Interviewer: The target is the transcriptional regulatory protein WalR from Micromonospora.

Target sequence: MTLSQRPLDLPFTEFKLLVHLANRRGVPQSWQELLRTVWGTTDLLGGRDVVKSAIYRLRSRLASIPGGTNYLRTLRGVGYLMPDLPADQP

Starting minibinder: MSFEEEIEEIAKTAKSKEDLQEKMAEFIKKFKKKASKKYGKGVLAAKAPTKDGVKVLLIINGVIRLYEVKPQ

Predicted complex (target, then binder):
Amino acid sequence: MTLSQRPLDLPFTEFKLLVHLANRRGVPQSWQELLRTVWGTTDLLGGRDVVKSAIYRLRSRLASIPGGTNYLRTLRGVGYLMPDLPADQP
Amino acid sequence: MSFEEEIEEIAKTAKSKEDLQEKMAEFIKKFKKKASKKYGKGVLAAKAPTKDGVKVLLIINGVIRLYEVKPQ
Repeated sequence: MTLSQRPLDLPFTEFKLLVHLANRRGVPQSWQELLRTVWGTTDLLGGRDVVKSAIYRLRSRLASIPGGTNYLRTLRGVGYLMPDLPADQP
Repeated sequence: MSFEEEIEEIAKTAKSKEDLQEKMAEFIKKFKKKASKKYGKGVLAAKAPTKDGVKVLLIINGVIRLYEVKPQ
């Protein structure tokens, strides 16, 4: 038995981030939108980097399972999204 | 037994928050393995601890389900 079938055990902030993206599947979310909805603020100094760091950690956790990285896509200059397709996407 | 019935049984029989999280992790592992056979890579399962229990996100072939589970 491998560890590849276990659930992702996420810190609550990363879990909220994943839930937010899932609820808006297929729709890019800007770092400002994510900061507002996940962190509850619009004027945090360094907020873009806070969001980027959380996305990085979430992506790293997704990479620990087969096909996990297919659930999170970065669109340079636009934001982040969960694709509307199954986990087979590159 | 349905997925929701299994969750309710785990909440009913869990002895603590820690026991709940362990039982939920094992159940989700078994469920994800079964669901992956049916839906392939279209299954994602994640959990996060809460003050009183655990939150669970499931994405099964594009269908999103969110649960919060506490010991009873």

Designer: All structures and binding outcomes here are computed predictions, and none has been measured.

Interviewer: The first mutant of the binder has alanine in place of Lys32 and methionine in place of Lys47. What happens?

Designer: It is inferior by the score, with no reliable pose. Lys32, in the binder's second helix, lay against the target's Gln5. Lys47, in its first strand, made backbone hydrogen bonds to the target's Leu8 and Leu10 and a salt bridge to Asp9. Losing those side chains may matter, but their effects can't be separated. We keep the starting design.

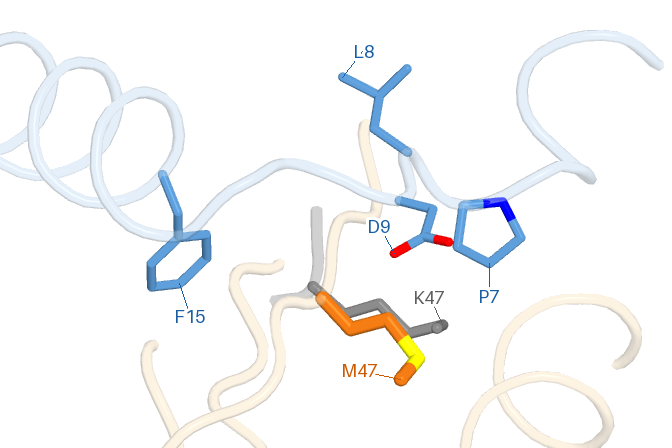
Methionine in place of Lys47 near the target's Pro7, Leu8 and Asp9, with the old side chain gray, the new one orange and target residues blue. Only one of the repeated predictions is pictured each time, with dashes for its possible hydrogen bonds; the description keeps to bonds found in a majority of the models.

Interviewer: What about histidine in place of Gln21 and asparagine in place of Lys41?

Designer: The modelled interaction gets stronger, and this becomes the working design. Position 21, in the second helix, makes no consistent contact either way. In the binder's loop, Asn41 gives up lysine's salt bridge to the target's Asp88, keeps the backbone hydrogen bond to Tyr71 and settles against Gly67. The shorter side chain may fit there better.

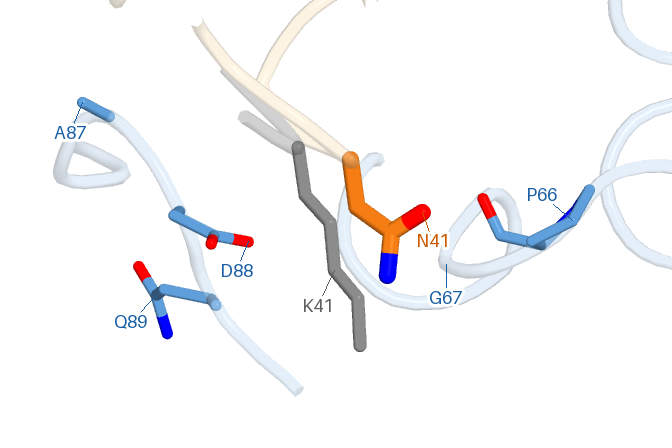
Asparagine in place of Lys41, with the target's Pro66, Gly67 and Asp88.

Interviewer: Next, methionine in place of Lys47 and lysine in place of Pro49?

Designer: This mutant is superior by the score, so both swaps stay. Met47 keeps the backbone pairing and rests on the target's Asp9 without a salt bridge, while the binder's His21 gains a hydrogen bond to that aspartate. Lys49, further along the strand, only grazes the target, and the binder's Lys32 and Lys33 lose their contacts. Methionine at 47 is evidently acceptable in this setting.

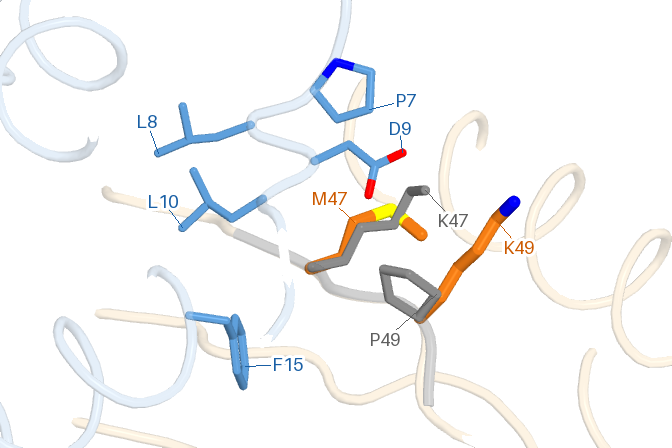
Methionine in place of Lys47 and lysine in place of Pro49, beside the target's Leu8, Asp9 and Leu10.

Interviewer: And histidine in place of Lys33, with alanine in place of Leu57?

Designer: The modelled interaction gets much weaker. Position 33 has no lasting contact before or after, so I suspect the second swap. Leu57, in the binder's second strand, covered Phe15, Leu18 and Val19 on a target helix. Alanine reaches only Phe15, probably leaving that hydrophobic patch underfilled.

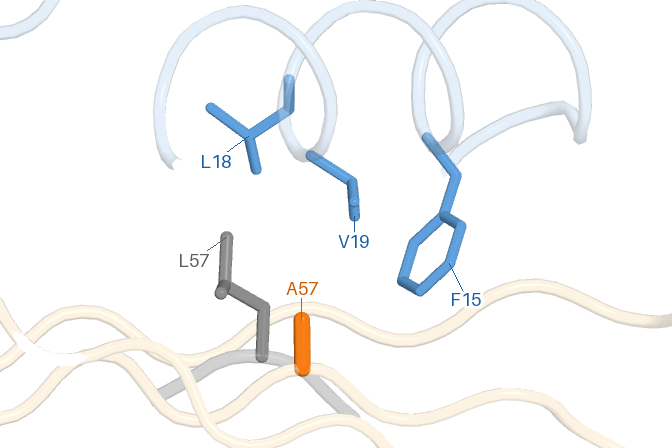
Alanine in place of Leu57, facing the target's Phe15, Leu18 and Val19.

Interviewer: How does glutamine in place of Met47 fare, with valine in place of Leu66?

Designer: It is inferior by the score. Gln47 makes the same contacts as methionine, though it is more polar. In the binder's third strand, Val66 keeps the target's Val19 but no longer reaches Phe15. Either change could be responsible.

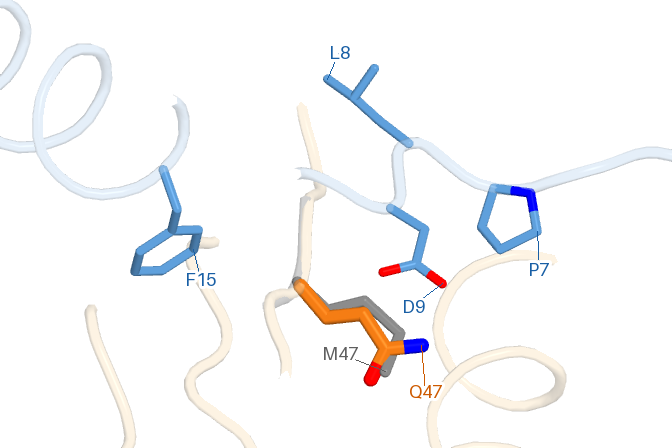
Glutamine in place of Met47, near the target's Pro7, Leu8 and Asp9.

Interviewer: Suppose the first strand takes arginine in place of Ala46, asparagine in place of Met47, phenylalanine in place of Ala48 and leucine in place of Lys49.

Designer: The result is far inferior by the score, and the pose becomes uncertain. Both alanines sat against the target's Phe15, with Ala46 also touching its Leu8 and Ala48 its Phe12. Bulky replacements could push the paired strands apart, though no single swap can be blamed.

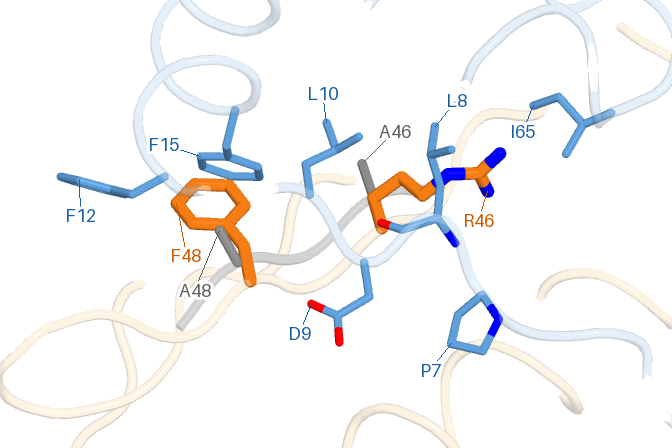
Arginine in place of Ala46 and phenylalanine in place of Ala48, laid onto the earlier pose near the target's Leu8, Phe12 and Phe15.

Interviewer: What of glutamate in place of each of Lys29, Asn61 and Gly62, plus isoleucine in place of Leu44?

Designer: The modelled interaction weakens sharply, leaving no dependable pose. Leu44, in the first strand, nestled among the target's Leu18, Leu62 and Tyr71, where isoleucine's earlier branching may fit poorly. The binder's Gly62 made a backbone hydrogen bond to the target's Arg25 from a loop that may need glycine's flexibility. The other two positions made only glancing contact.

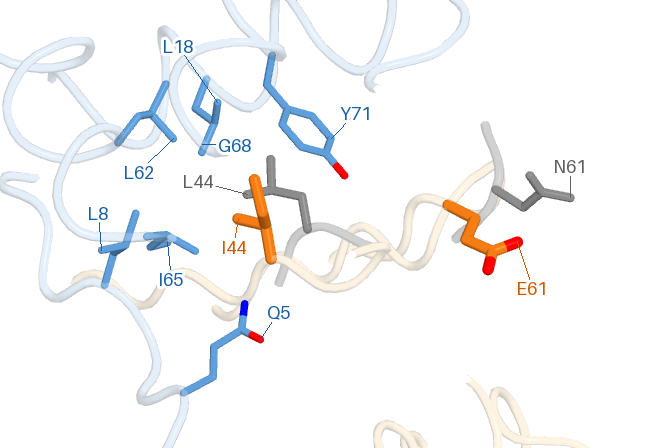
Isoleucine in place of Leu44 and glutamate in place of Asn61, with the target's Leu18, Leu62 and Tyr71.

Interviewer: Now arginine in place of Lys33, phenylalanine in place of both Leu44 and Met47, and leucine in place of Ile59?

Designer: By the score it is far inferior, and no pose can be trusted. The binder's Leu44 and second-strand Ile59 both touched the target's Tyr71, with Ile59 also meeting Met82. The replacements remain hydrophobic, so shape may be the difficulty, but several changes are confounded.

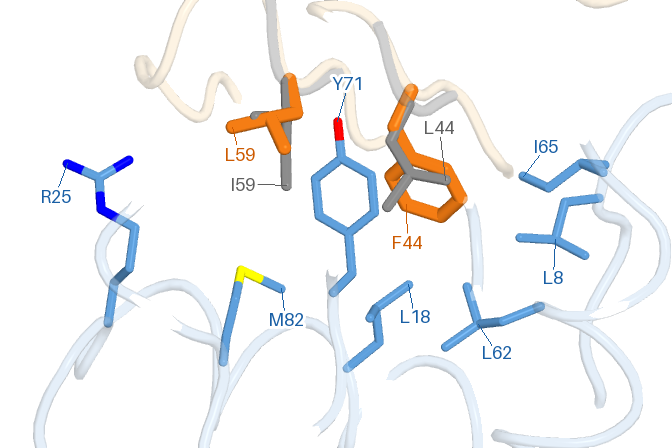
Phenylalanine in place of Leu44 and leucine in place of Ile59, laid onto the earlier pose by the target's Leu18, Tyr71 and Met82.

Interviewer: What does serine in place of Ala25 do, with proline in place of Ala46?

Designer: The modelled interaction gets far weaker and loses a well-defined pose. Ala25, in the binder's second helix, touched the target's Pro7. Proline at 46 is the likelier cause: it lacks a backbone NH and could distort the strand that pairs with the target.

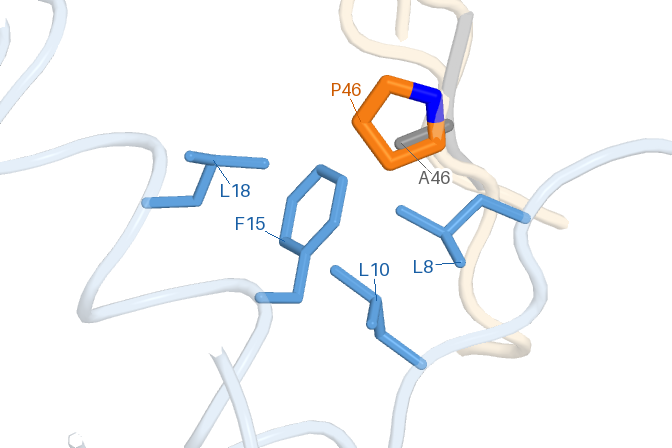
Proline in place of Ala46, near the target's Leu8, Leu10 and Phe15.

Interviewer: And leucine in place of Ala25, with tyrosine in place of Met47?

Designer: That is far inferior by the score, with no convincing placement. The original residues met the neighbouring Pro7 and Asp9 of the target, so enlarging both may crowd this stretch.

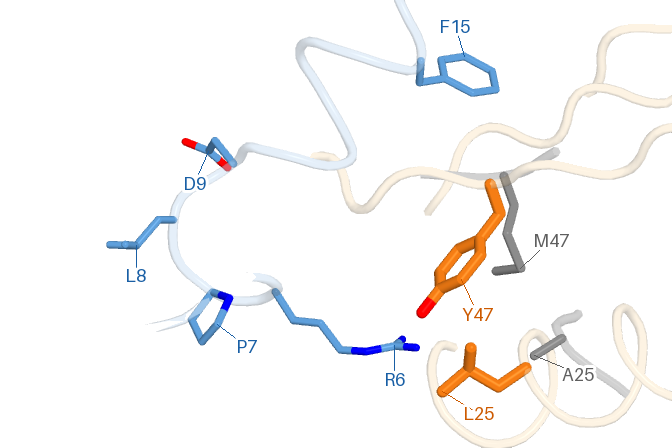
Tyrosine in place of Met47 and leucine in place of Ala25, by the target's Pro7, Leu8 and Asp9.

Interviewer: Take aspartate in place of His21, leucine in place of Ile28, lysine in place of Asn41 and tyrosine in place of Met47.

Designer: The modelled interaction is much weaker, and the pose is unresolved. The binder's His21 hydrogen-bonded to the target's Asp9, which another aspartate would tend to repel. Tyrosine at 47 is again a suspect. Without a pose, I can't judge the swaps at 28, which touched the target's Pro7, or at 41.

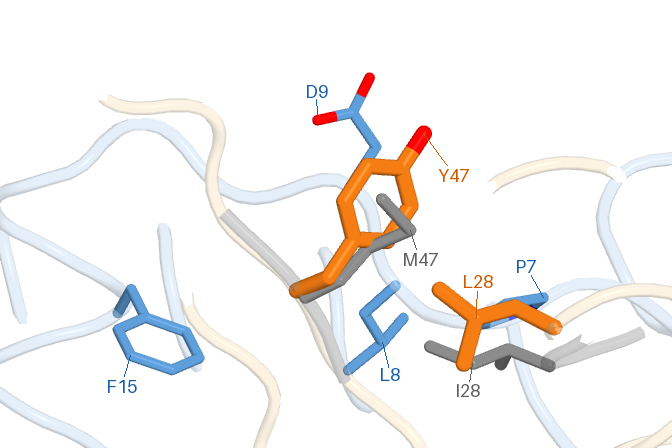
Tyrosine in place of Met47 and leucine in place of Ile28, near the target's Pro7 and Asp9.

Interviewer: What if we restore lysine in place of both Asn41 and Met47?

Designer: The mutant is far inferior by the score. Lys47 regains its salt bridge to the target's Asp9, but the binder's His21 loses its hydrogen bond there, and Lys41 no longer bonds to the target's Tyr71. Adding a charge pair does not guarantee a net gain.

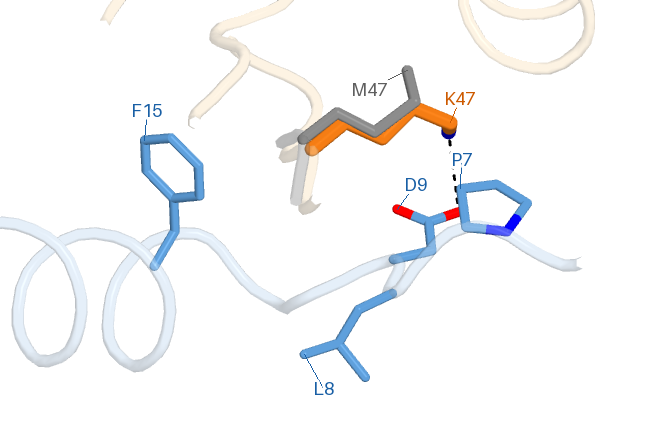
Lysine in place of Met47, beside the target's Leu8 and Asp9.

Interviewer: How about lysine in place of Ala25 and leucine in place of Ile28?

Designer: The modelled interaction gets much stronger, giving a new working design. Lys25 reaches from the helix to form a salt bridge with the target's Asp9, while Leu28 keeps the contact with Pro7. The binder's Ala45 also gains backbone bonding to the target's Leu8, though Ala46 and Leu66 each lose a contact. Supplying the charge from the helix may leave the strand freer to pair, but the swaps share the credit.

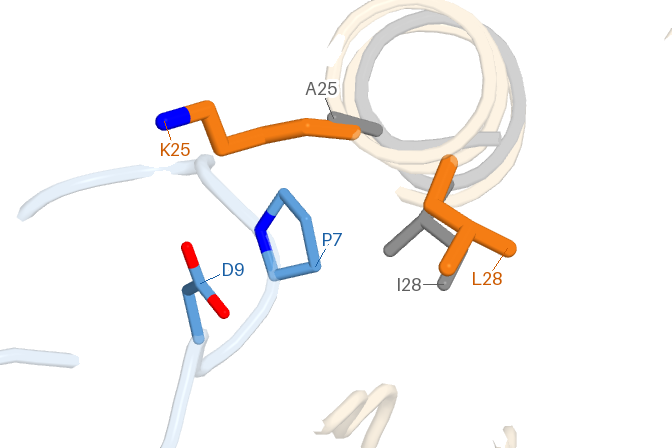
Lysine in place of Ala25 and leucine in place of Ile28, with the target's Pro7 and Asp9.

Interviewer: Then asparagine in place of Ser36, alanine in place of Gly42, and methionine in place of both Ala46 and Ile59?

Designer: It comes out far inferior by the score, without a credible pose. Positions 36 and 42 hardly met the target, whereas Ala46 lay against its Phe15 and Ile59 against its Tyr71 and Met82. Every replacement of Ala46 so far has accompanied a lost pose, suggesting little room there.

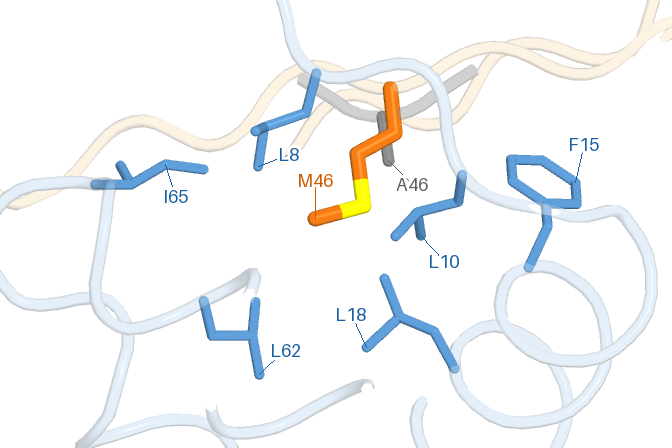
Methionine in place of Ala46, among the target's Leu8, Phe15 and Leu18.

Interviewer: In the loop, what about lysine in place of Asn41 and asparagine in place of Gly42?

Designer: The modelled interaction is essentially unchanged, so the working design stays. Lys41 still lies against the target's Pro66 and Gly67 but loses the hydrogen bond to Tyr71, and Asn42 only brushes the surface. New contacts from the binder's Lys32 and Met47 to the target's Arg6 and Pro7 may compensate.

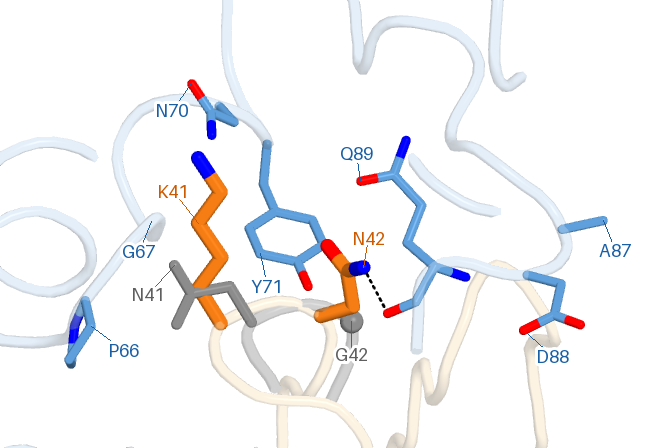
Lysine in place of Asn41 and asparagine in place of Gly42, near the target's Pro66, Gly67 and Tyr71.

Interviewer: And alanine in place of both Lys32 and Ser36, asparagine in place of Gly42, and isoleucine in place of Val43?

Designer: This is superior by the score, and all four carry forward. Each position previously just skimmed the target. Now helical Ala32 meets the target's Arg6, Ala36 and first-strand Ile43 meet its Gln5, and Asn42 hydrogen-bonds to its Asp88. That closer fit seems to outweigh losing Lys25's salt bridge and Asn41's backbone hydrogen bond.

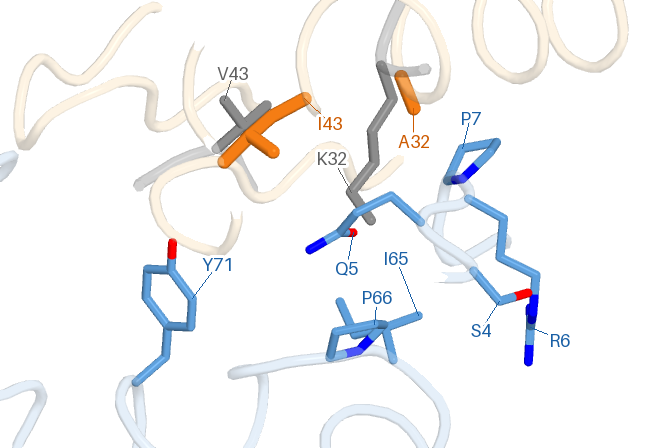
Alanine in place of Lys32 and isoleucine in place of Val43, by the target's Gln5, Arg6 and Pro7.

Interviewer: What comes of glutamine in place of Met47 and tyrosine in place of Ile59?

Designer: The modelled interaction gets weaker. Gln47 keeps the backbone pairing but stops touching the target's Asp9. Tyr59 retains the target's Tyr71 and trades Met82 for Arg25 and Leu85. Both mutants with Gln47 fare worse, although neither isolates it.

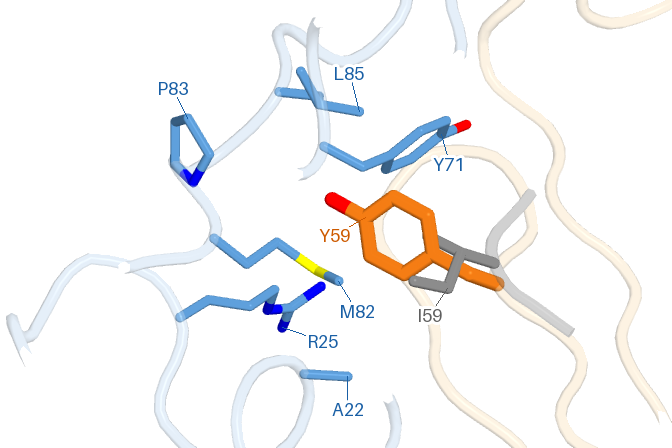
Tyrosine in place of Ile59, with the target's Arg25, Tyr71, Met82 and Leu85.

Interviewer: Which design is best overall?

Designer: The working design that gained Ala32, Ala36, Asn42 and Ile43. It is far superior to the start by the score, with a confidently predicted interface.

Final sequence: MSFEEEIEEIAKTAKSKEDLHEKMKEFLKKFAKKAAKKYGNNILAAMAKTKDGVKVLLIINGVIRLYEVKPQ

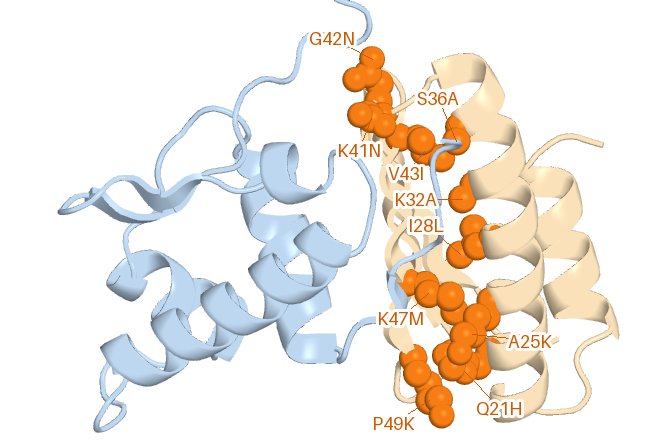
The whole final complex, with the target pale blue, the binder pale orange and side chains that differ from the start as orange spheres.

Interviewer: So what does this target want from a binder?

Designer: The predictions favor a strand whose backbone, at binder positions 45 and 47, pairs with the target's Leu8 and Leu10. They favor small alanines at 46 and 48 against its Phe15, and methionine at 47. Around that strand, the binder's Leu44, Leu57 and Ile59 supply aliphatic cover for the target's Leu18, Val19, Leu62, Tyr71 and Met82.

At the edges, they favor close nonpolar contact from binder positions 28, 32, 36 and 43 with the target's Gln5 to Pro7, and hydrogen bonds from the binder's His21 and Asn42 to the target's Asp9 and Asp88. Lys25 arrived with Leu28 in the one large gain, though its salt bridge does not persist.

The swaps changed in groups, so the cautions are inferences: avoid bulk or proline at 46, aromatics or glutamine at 47, reshaping Leu44, shrinking Leu57, and adding a salt bridge at the expense of neighbouring contacts.